The target is dihydrolipoamide acyltransferase from Clostridia, possibly a single domain of it.

Target sequence: MEKAQLLNTTFTFEQVVTEDMTASKGVPGTPDVFGTPMLVMMVENTCFKCMAQAAEEGEVSVGVTVDITHSSPTPVGMKVVCTAKVEKVDKKILTFSFEVKDEAGVIGTGTHVRAYVQKAKIEAKAAAKFNK

Starting minibinder sequence: GISYADAWRDEDGRARAELYNEDDELLAESDENTFSLPPDLSDGVDPEEARRRLRFAFYAFSLHSPGTRLRIRNPLGV

The predicted pose of the binder on its target:
């Protein structure tokens, strides 16, 4: 599949909120509800899976930006669904819009930019920081 | 009030965070080493709320967006 074929397509990912996904697990004293860090991770994972459909050998995608509004709390045990749409394809850079809903309505919206990279090159670049 | 937080890594690899109001005016900034507020904090900003929002932005940034610029508009206030 060519990367340009992803333009205007959507990808959906769902999960049930577990206790290890709460805001309070990351920052003591915050609420026992679906944490914003985990909402961001869900959006990245949804877009990653979308981009995997057009990934060439050795390619993965990495996040460039996330702009998100987390507008409503979701309790542990409730289903959440992310729907992401490819709004733009610029060579190896894709721009997504997304919407996340729980069983009561919208809980998150925004935009996300990802880039295709060679997995081995990114891992080597990170490891090279030990050589400073 | 505080409307959103941005988090990113600068060109030296240091994690940075900024807080903005609804008019995109800078309210506070910090890095992961200090968690201290600047001395020129804007009038009407609660210092404890600002620290909490900065800590949350750093935590969210550290989990799953190490090379990504992150902006969080979180009305839940953590």
């Amino acid at each position: 599949m060519e990367k340009a074929q992803l333009l205007n397509t959507t990808f959906t990912f769902e999960q049930v909120v577990t206790e290890d996904m709460t805001a309070s697990k990351g920052v003591p004293g915050t609420p026992d509800v679906f944490g914003t860090p985990m909402l961001v991770m869900m959006v990245e994972n949804t877009c990653f899976k979308c981009m995997a459909q057009a990934a060439e050998e050795g390619e993965v995608s990495v996040g460039v930006t996330v702009d998100i509004t987390h507008s409503s709390p979701t309790p542990v045990g409730m289903k959440v669904v992310c729907t992401a749409k490819v709004e733009k394809v610029d060579k190896k850079i894709l721009t997504f819009s997304f919407e996340v809903k729980d069983e009561a309505g919208v809980i998150g919206t925004g935009t996300h930019v990802r880039a295709y990279v060679q997995k081995a090159k990114i891992e080597a670049k990170a490891a090279a920081k030990f050589n400073k | 009030g505080i409307s959103y937080a941005d988090a990113w890594r600068d060109e030296d690899g240091r994690a940075r965070a900024e807080l903005y109001n609804e008019d995109d005016e800078l309210l506070a900034e910090s890095d992961e080493n200090t968690f201290s507020l600047p001395p020129d904090l804007s009038d009407g900003v609660d210092p404890e709320e600002a620290r909490r929002r900065l800590r949350f932005a750093f935590y969210a940034f550290s989990l799953h967006s190490p090379g990504t610029r992150l902006r969080i508009r979180n009305p839940l206030g953590v």

All structures and binding outcomes here are computer predictions, and none has been measured.

Is it true that threonines in place of the binder's Arg71 and Arg73 would cost it some binding? Both arginines sit in its fourth strand, with no reliable contacts, because the starting design cannot be placed confidently on the target. True, predicted binding is lost. Threonine suits a strand but gives up arginine's reach and charge, though with the variant also unplaced, the cause is unclear. The starting design remains the template, the best design so far, on which each variant is built.

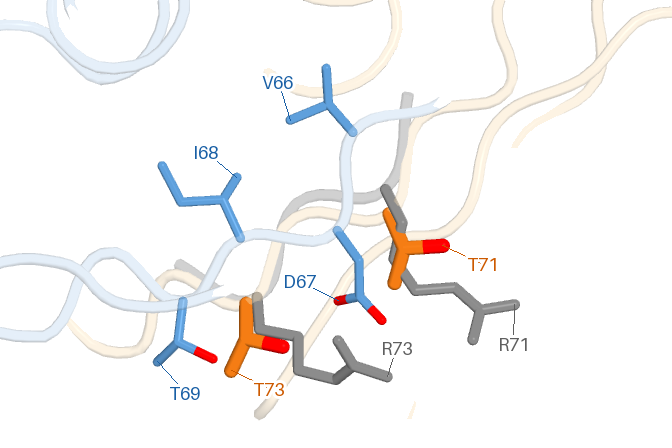
Threonines in place of Arg71 and Arg73 near the target's Val66, Asp67, Ile68 and Thr69, with old side chains in gray, new ones in orange and target residues in blue. Throughout, dashed lines are the polar contacts of just the one model drawn; a bond that most other predictions lack is treated as absent in the text.

Would phenylalanine in place of Leu70, with glutamine in place of Leu76, hold the target more firmly? The first leucine is in the binder's fourth strand and the second in the following loop, neither with known partners. No, the predicted hold is less firm. One substitution adds bulk and the other polarity, but there is no trustworthy complex to explain either. Both are dropped.

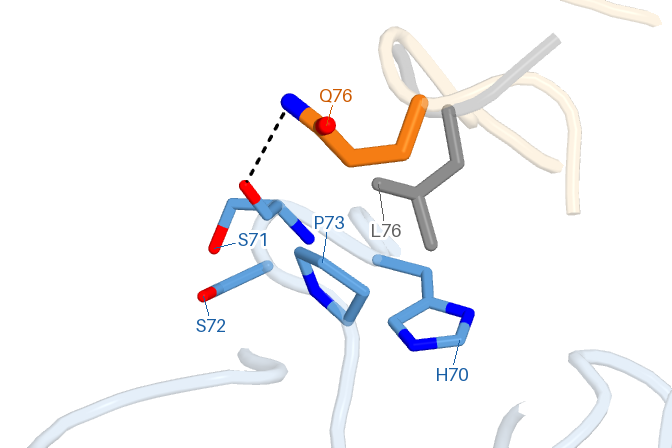
Glutamine in place of Leu76, near the target's His70, Ser71, Ser72 and Pro73.

Does phenylalanine in place of Tyr59 strengthen or weaken the complex? This tyrosine belongs to the binder's helix, and its contacts are uncertain. The substitution weakens the modelled complex. Only a hydroxyl is removed, but the variant's position is too doubtful to say what that group does. Tyrosine stays.

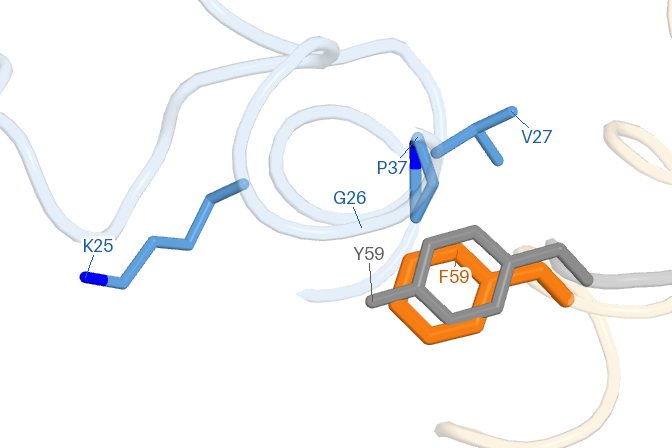
Phenylalanine in place of Tyr59, near the target's Gly26, Val27 and Pro37.

Does tyrosine in place of His64 make the association less stable? The histidine lies in the loop after the binder's helix, without established contacts. Yes, the association is predicted to be less stable. The larger ring brings no convincing docking arrangement, so the reason stays open and the template keeps histidine.

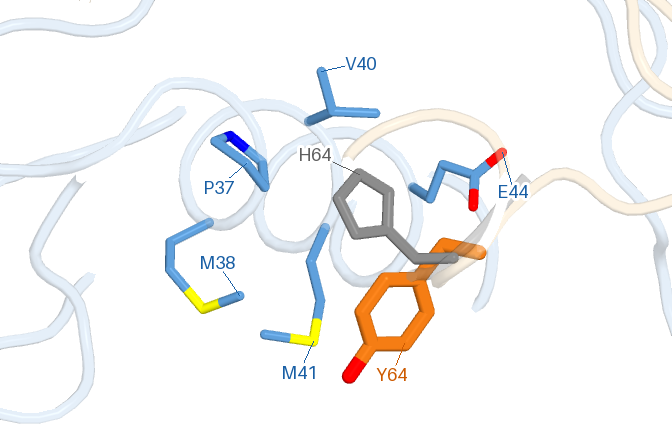
Tyrosine in place of His64, near the target's Val40, Met41 and Glu44.

With phenylalanine in place of Leu70 and nothing else, is binding increased, decreased or unchanged? This strand leucine still has no dependable partners. Predicted binding is decreased. There are no contacts to interpret, but the ring is unfavorable by itself, so the earlier loss need not have come from glutamine at 76. Leucine stays.

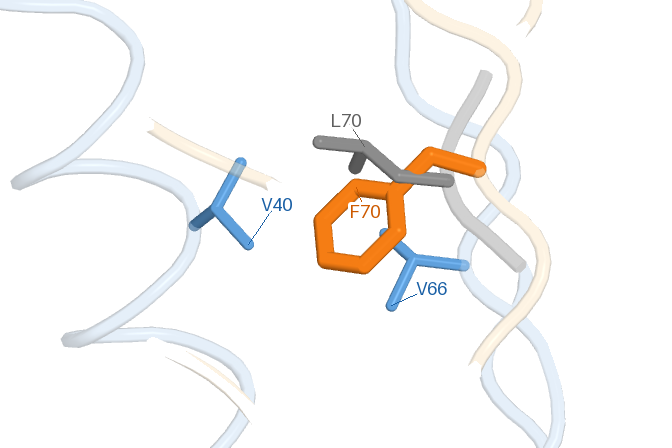
Phenylalanine in place of Leu70, near the target's Val40 and Val66.

Is it true that methionine in place of Arg73 would cost some binding? What this strand arginine touches is unresolved in the template. True, computed binding falls, and the variant is discarded. Methionine is long but neutral, and both variants lacking Arg73 have lost ground, which hints that its charge matters, although neither gives a reliable structure.

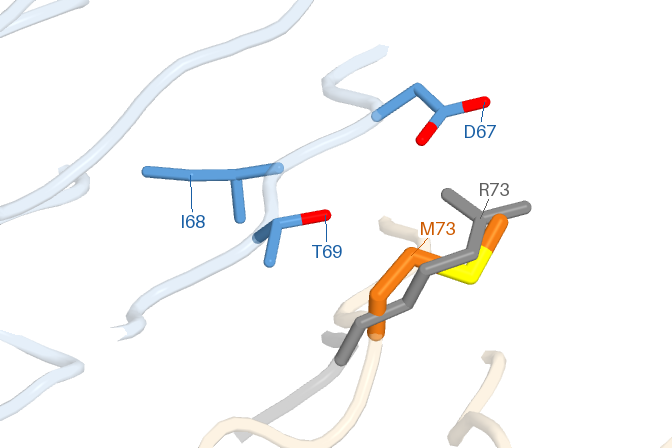
Methionine in place of Arg73, near the target's Asp67, Ile68 and Thr69.

Would valine in place of Phe56 leave the target more firmly bound? The phenylalanine projects from the binder's helix, with no assignable contacts. Yes, more firmly, according to the prediction. The binder now takes up a confident position, with Val56 against the target's Pro37. The large ring may have kept the helix from settling onto this surface. This variant becomes the template.

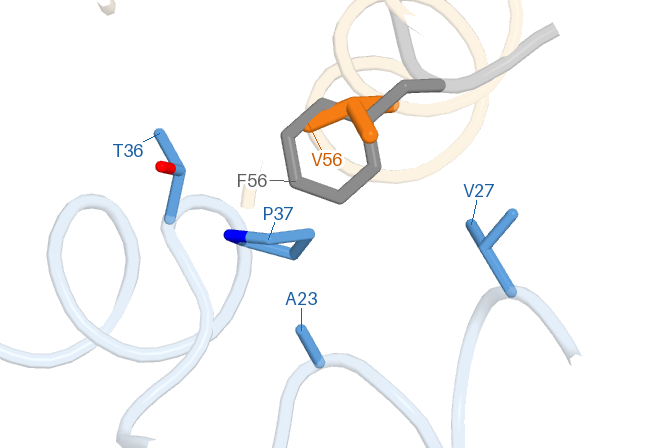
Valine in place of Phe56, near the target's Val27, Thr36 and Pro37.

Does phenylalanine in place of Leu63 strengthen or weaken the complex? Near the end of the binder's helix, this leucine rests on the target's Pro37 and Met41. It does neither, as predicted binding is about the same. The ring keeps both partners and also reaches the target's Met38. Either hydrophobic side chain seems to cover the patch adequately, and the template keeps leucine.

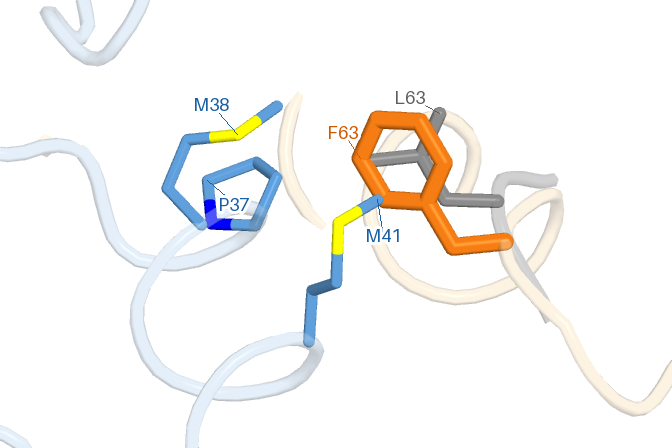
Phenylalanine in place of Leu63, beside the target's Pro37, Met38 and Met41.

Does leucine in place of Ile72 make the association less stable? From the binder's fourth strand, the isoleucine touches the target's Thr36 and Ile68. No, the modelled association becomes more stable. Leu72 touches only Thr36, and the binder's Leu70 loses the target's Val40, so the contacts do not explain the gain. Moving the branch farther from the backbone may ease the fit. Leu72 joins the template.

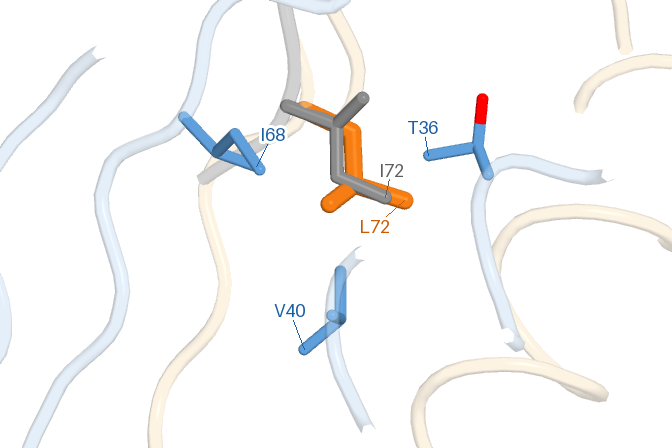
Leucine in place of Ile72, near the target's Thr36, Val40 and Ile68.

With aspartate in place of Arg55 and asparagine in place of Leu76, is binding increased, decreased or unchanged? The helix arginine touches the target's Val27, while the loop leucine lies across the target's His70, Ser71, Ser72 and Pro73. Predicted binding is decreased, and the pair is set aside.

Asp55 still meets Val27, but Asn76 trades that broad contact for a hydrogen bond to the backbone of Ser71. The binder's Leu70 regains the target's Val40, while its Asn74 and Val78 lose the target's Thr36 and Ala23, respectively. A loosened binder tail is a plausible cause, though neither substitution is tested alone.

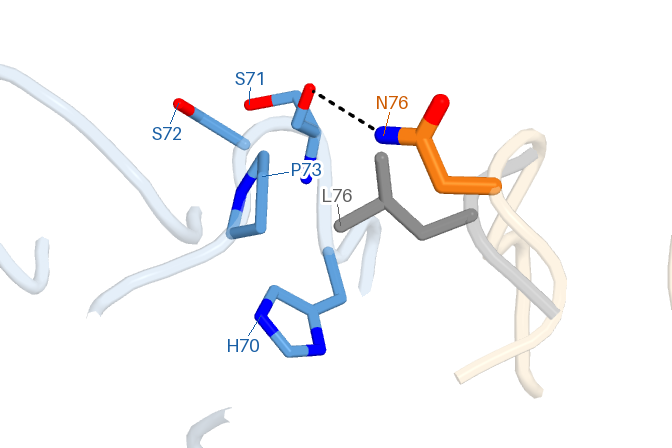
Asparagine in place of Leu76, beside the target's His70, Ser71, Ser72 and Pro73.

Is it true that phenylalanine in place of Leu63, with lysine in place of Arg71, would cost some binding? Leu63 touches the target's Pro37 and Met41. Arg71 lies against the target's Asp67 and makes backbone hydrogen bonds with its Val66 and Ile68. True, the prediction shows a loss.

Lys71 keeps those interactions, Phe63 again adds Met38, and the binder's Ser65 and Leu70 pick up the target's Val62 and Val40, so the contacts offer no explanation. Phe63 was neutral on an earlier template, which casts some suspicion on lysine. Neither is kept.

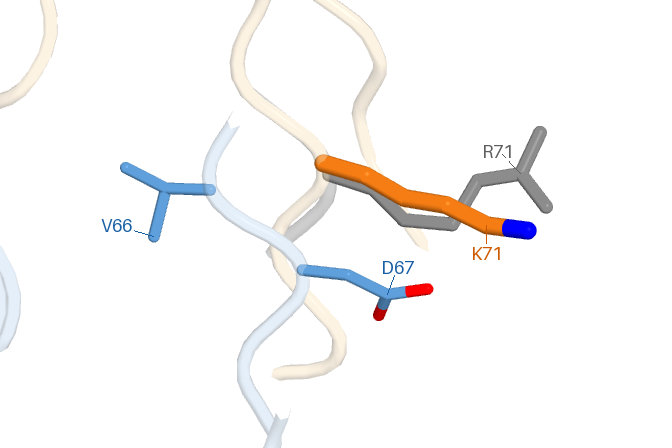
Lysine in place of Arg71, beside the target's Val66 and Asp67.

Would alanine in place of Tyr59, with phenylalanine in place of Leu72, hold the target more firmly? The helix tyrosine covers the target's Gly26 and Pro37, and the strand leucine meets its Thr36. No, the predicted hold is far less firm, and the binder can no longer be placed with confidence. Alanine may leave a gap under the helix, phenylalanine may crowd the strand, or both. The template is unchanged.

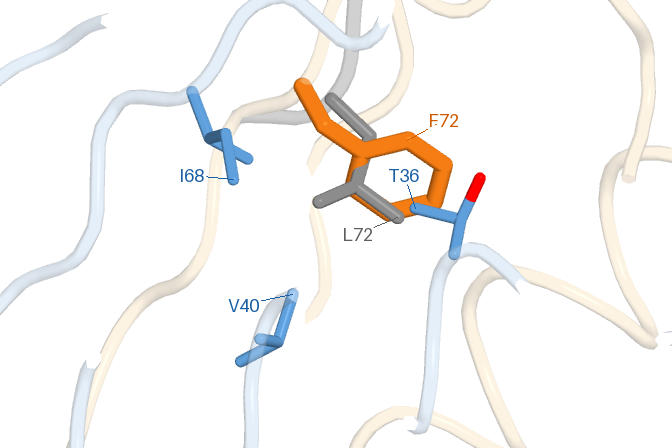
Phenylalanine in place of Leu72, near the target's Thr36, Val40 and Ile68.

Does aspartate in place of Arg55, with leucine in place of His64, strengthen or weaken the complex? Arg55 touches the target's Val27, and His64 sits against its Val40, Met41 and Glu44. The pair greatly strengthens the modelled complex, and both enter the template.

Asp55 retains Val27, while Leu64 keeps Val40 and Glu44 and exchanges Met41 for the target's Val66. The binder's Ala60 now reaches Val40, and its Ser65 hydrogen-bonds to Glu44 through both backbone and side chain. A nonpolar residue between the two valines may seat the loop better, but the charge reversal at 55 could also contribute.

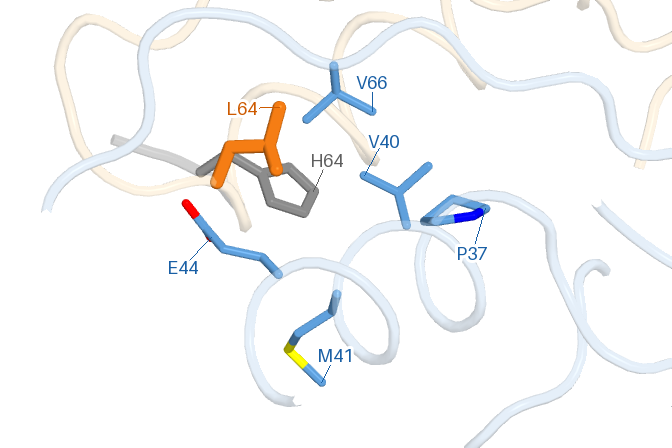
Leucine in place of His64, among the target's Val40, Met41, Glu44 and Val66.

Does phenylalanine in place of Tyr59 make the association less stable in this template? The tyrosine now lies over the target's Gly26, Pro37 and Met38. No, predicted stability is about the same. Phenylalanine touches all three, suggesting that the ring does the work here. The same substitution was unfavorable in the starting design, so its effect depends on context. Tyrosine remains.

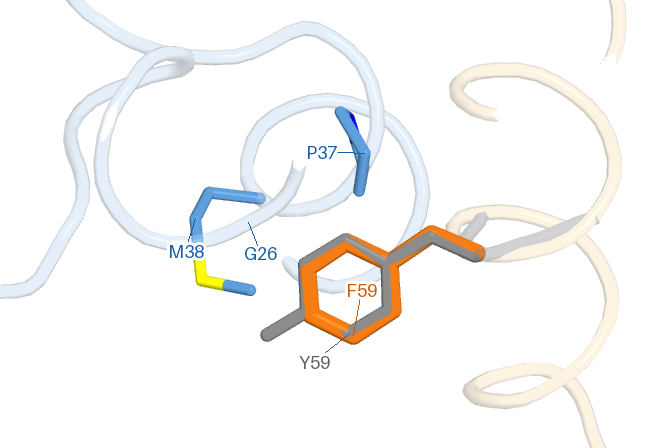
Phenylalanine in place of Tyr59, beside the target's Gly26, Pro37 and Met38.

With proline in place of Arg71 and glutamate in place of Leu72, is binding increased, decreased or unchanged? Arg71 pairs its backbone with the target's Val66 and Ile68 and touches Asp67, while Leu72 rests on the target's Thr36. Predicted binding is sharply decreased, and no credible placement survives. Proline lacks the amide hydrogen that strand pairing needs, and glutamate puts a charge in a largely nonpolar spot. Either could be responsible, and neither is kept.

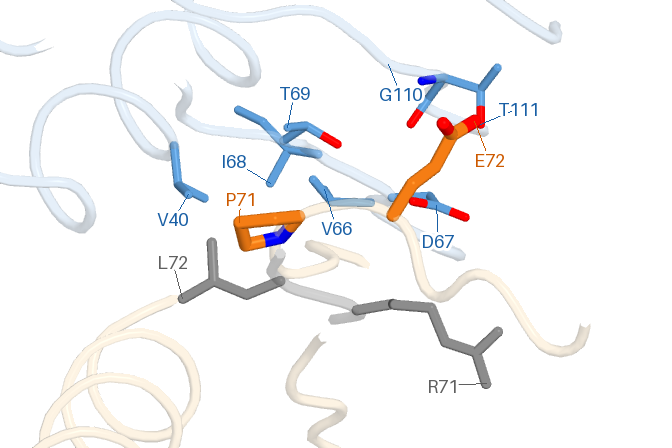
Proline and glutamate in place of Arg71 and Leu72, laid onto the template's pose near the target's Val40, Val66, Asp67 and Ile68.

Is it true that arginine in place of Leu64, with threonine in place of Val78, would cost some binding? Leu64 touches the target's Val40, Glu44 and Val66. Val78, at the binder's tip, nestles against the target's Ala23, Pro31 and Val33 and makes a backbone hydrogen bond with its Thr36. True, much of the computed binding is lost, and the template stands.

Arg64 forms a salt bridge with Glu44 but leaves both valines. Thr78 keeps Pro31 and the backbone bond and adds hydrogen bonds to the target's Thr36 and His70, yet loses Ala23 and Val33. The binder's Tyr59 and Ala60 also lose the target's Met38 and Val40, and Ser65 loses its backbone bond to Glu44. The new polar interactions apparently fail to repay the cost of burying polar groups and giving up nonpolar contact.

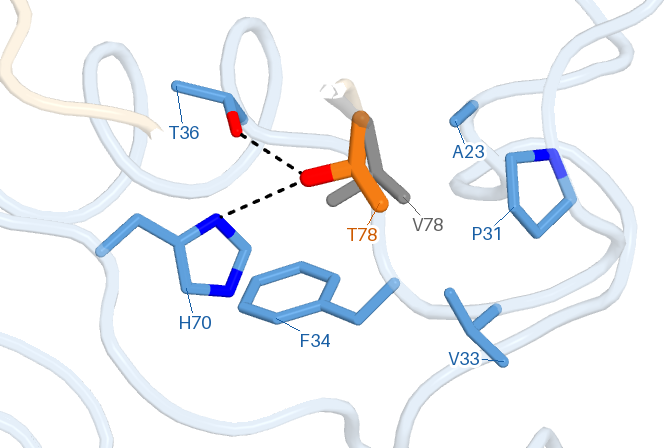
Threonine in place of Val78, near the target's Ala23, Pro31, Val33, Thr36 and His70.

Would isoleucine in place of Val56, with valine in place of Leu64, hold the target more firmly? Val56 touches the target's Val27 and Pro37, and Leu64 its Val40, Glu44 and Val66. Yes, the predicted hold is firmer, and both are carried forward.

Ile56 keeps the same partners, Val64 touches only Glu44, and the binder's Tyr59 and Ala60 lose the target's Met38 and Val40. The contacts do not account for the gain, though isoleucine may fill its site better. Losing those contacts is evidently tolerable here, which suggests they were not the whole problem in the Arg64 variant.

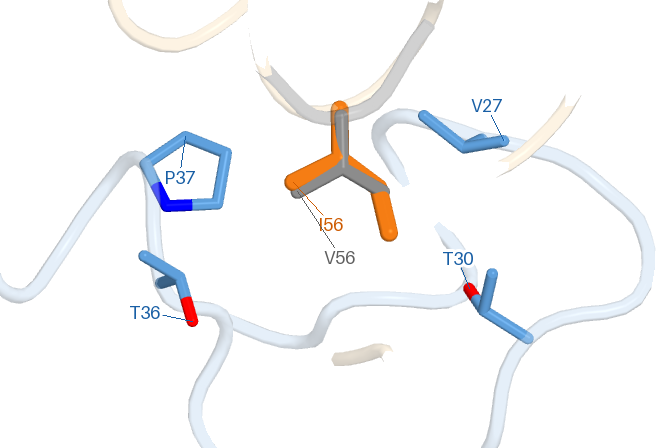
Isoleucine in place of Val56, near the target's Val27, Thr30, Thr36 and Pro37.

This variant is the best overall, with a confidently modelled interface and far better predicted binding than the start. It carries Asp55, Ile56, Val64 and Leu72.

Final sequence: GISYADAWRDEDGRARAELYNEDDELLAESDENTFSLPPDLSDGVDPEEARRRLDIAFYAFSLVSPGTRLRLRNPLGV

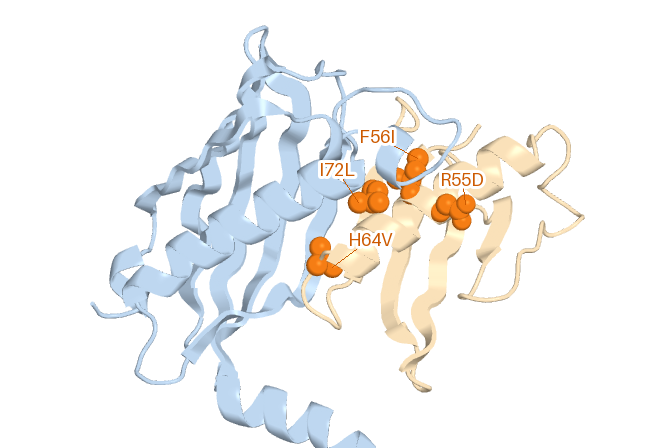
The final complex, with the target in pale blue, the binder in pale orange and side chains that differ from the start as orange spheres.

The predictions favor a binder whose helix lays a nonpolar face over the target's Gly26, Val27, Pro37 and Met41. That means valine or isoleucine at binder position 56, an aromatic ring at 59, and leucine or phenylalanine at 63. Aspartate is accommodated at 55. In the next loop, the favored designs have valine or leucine at 64, with Ser65 hydrogen-bonding to the target's Glu44.

They also favor a strand whose Arg69, Arg71 and Arg73 pair their backbones with the target's stretch from Val64 to His70, with Arg73 adding a salt bridge to the target's Asp67. Leucines suit binder positions 70 and 72. In the tail, Leu76 covers the target's His70 to Pro73, and Val78 meets its Ala23, Pro31 and Val33.

The predictions argue against phenylalanine at binder position 56 or 70 and against replacing Arg73. With less certainty, since these substitutions came in pairs, they disfavor alanine at 59, lysine or proline at 71, bulk or charge at 72, arginine at 64, and polar side chains at 76 or 78. Throughout, well-fitted nonpolar side chains beside an intact paired strand appear to matter more than extra contacts.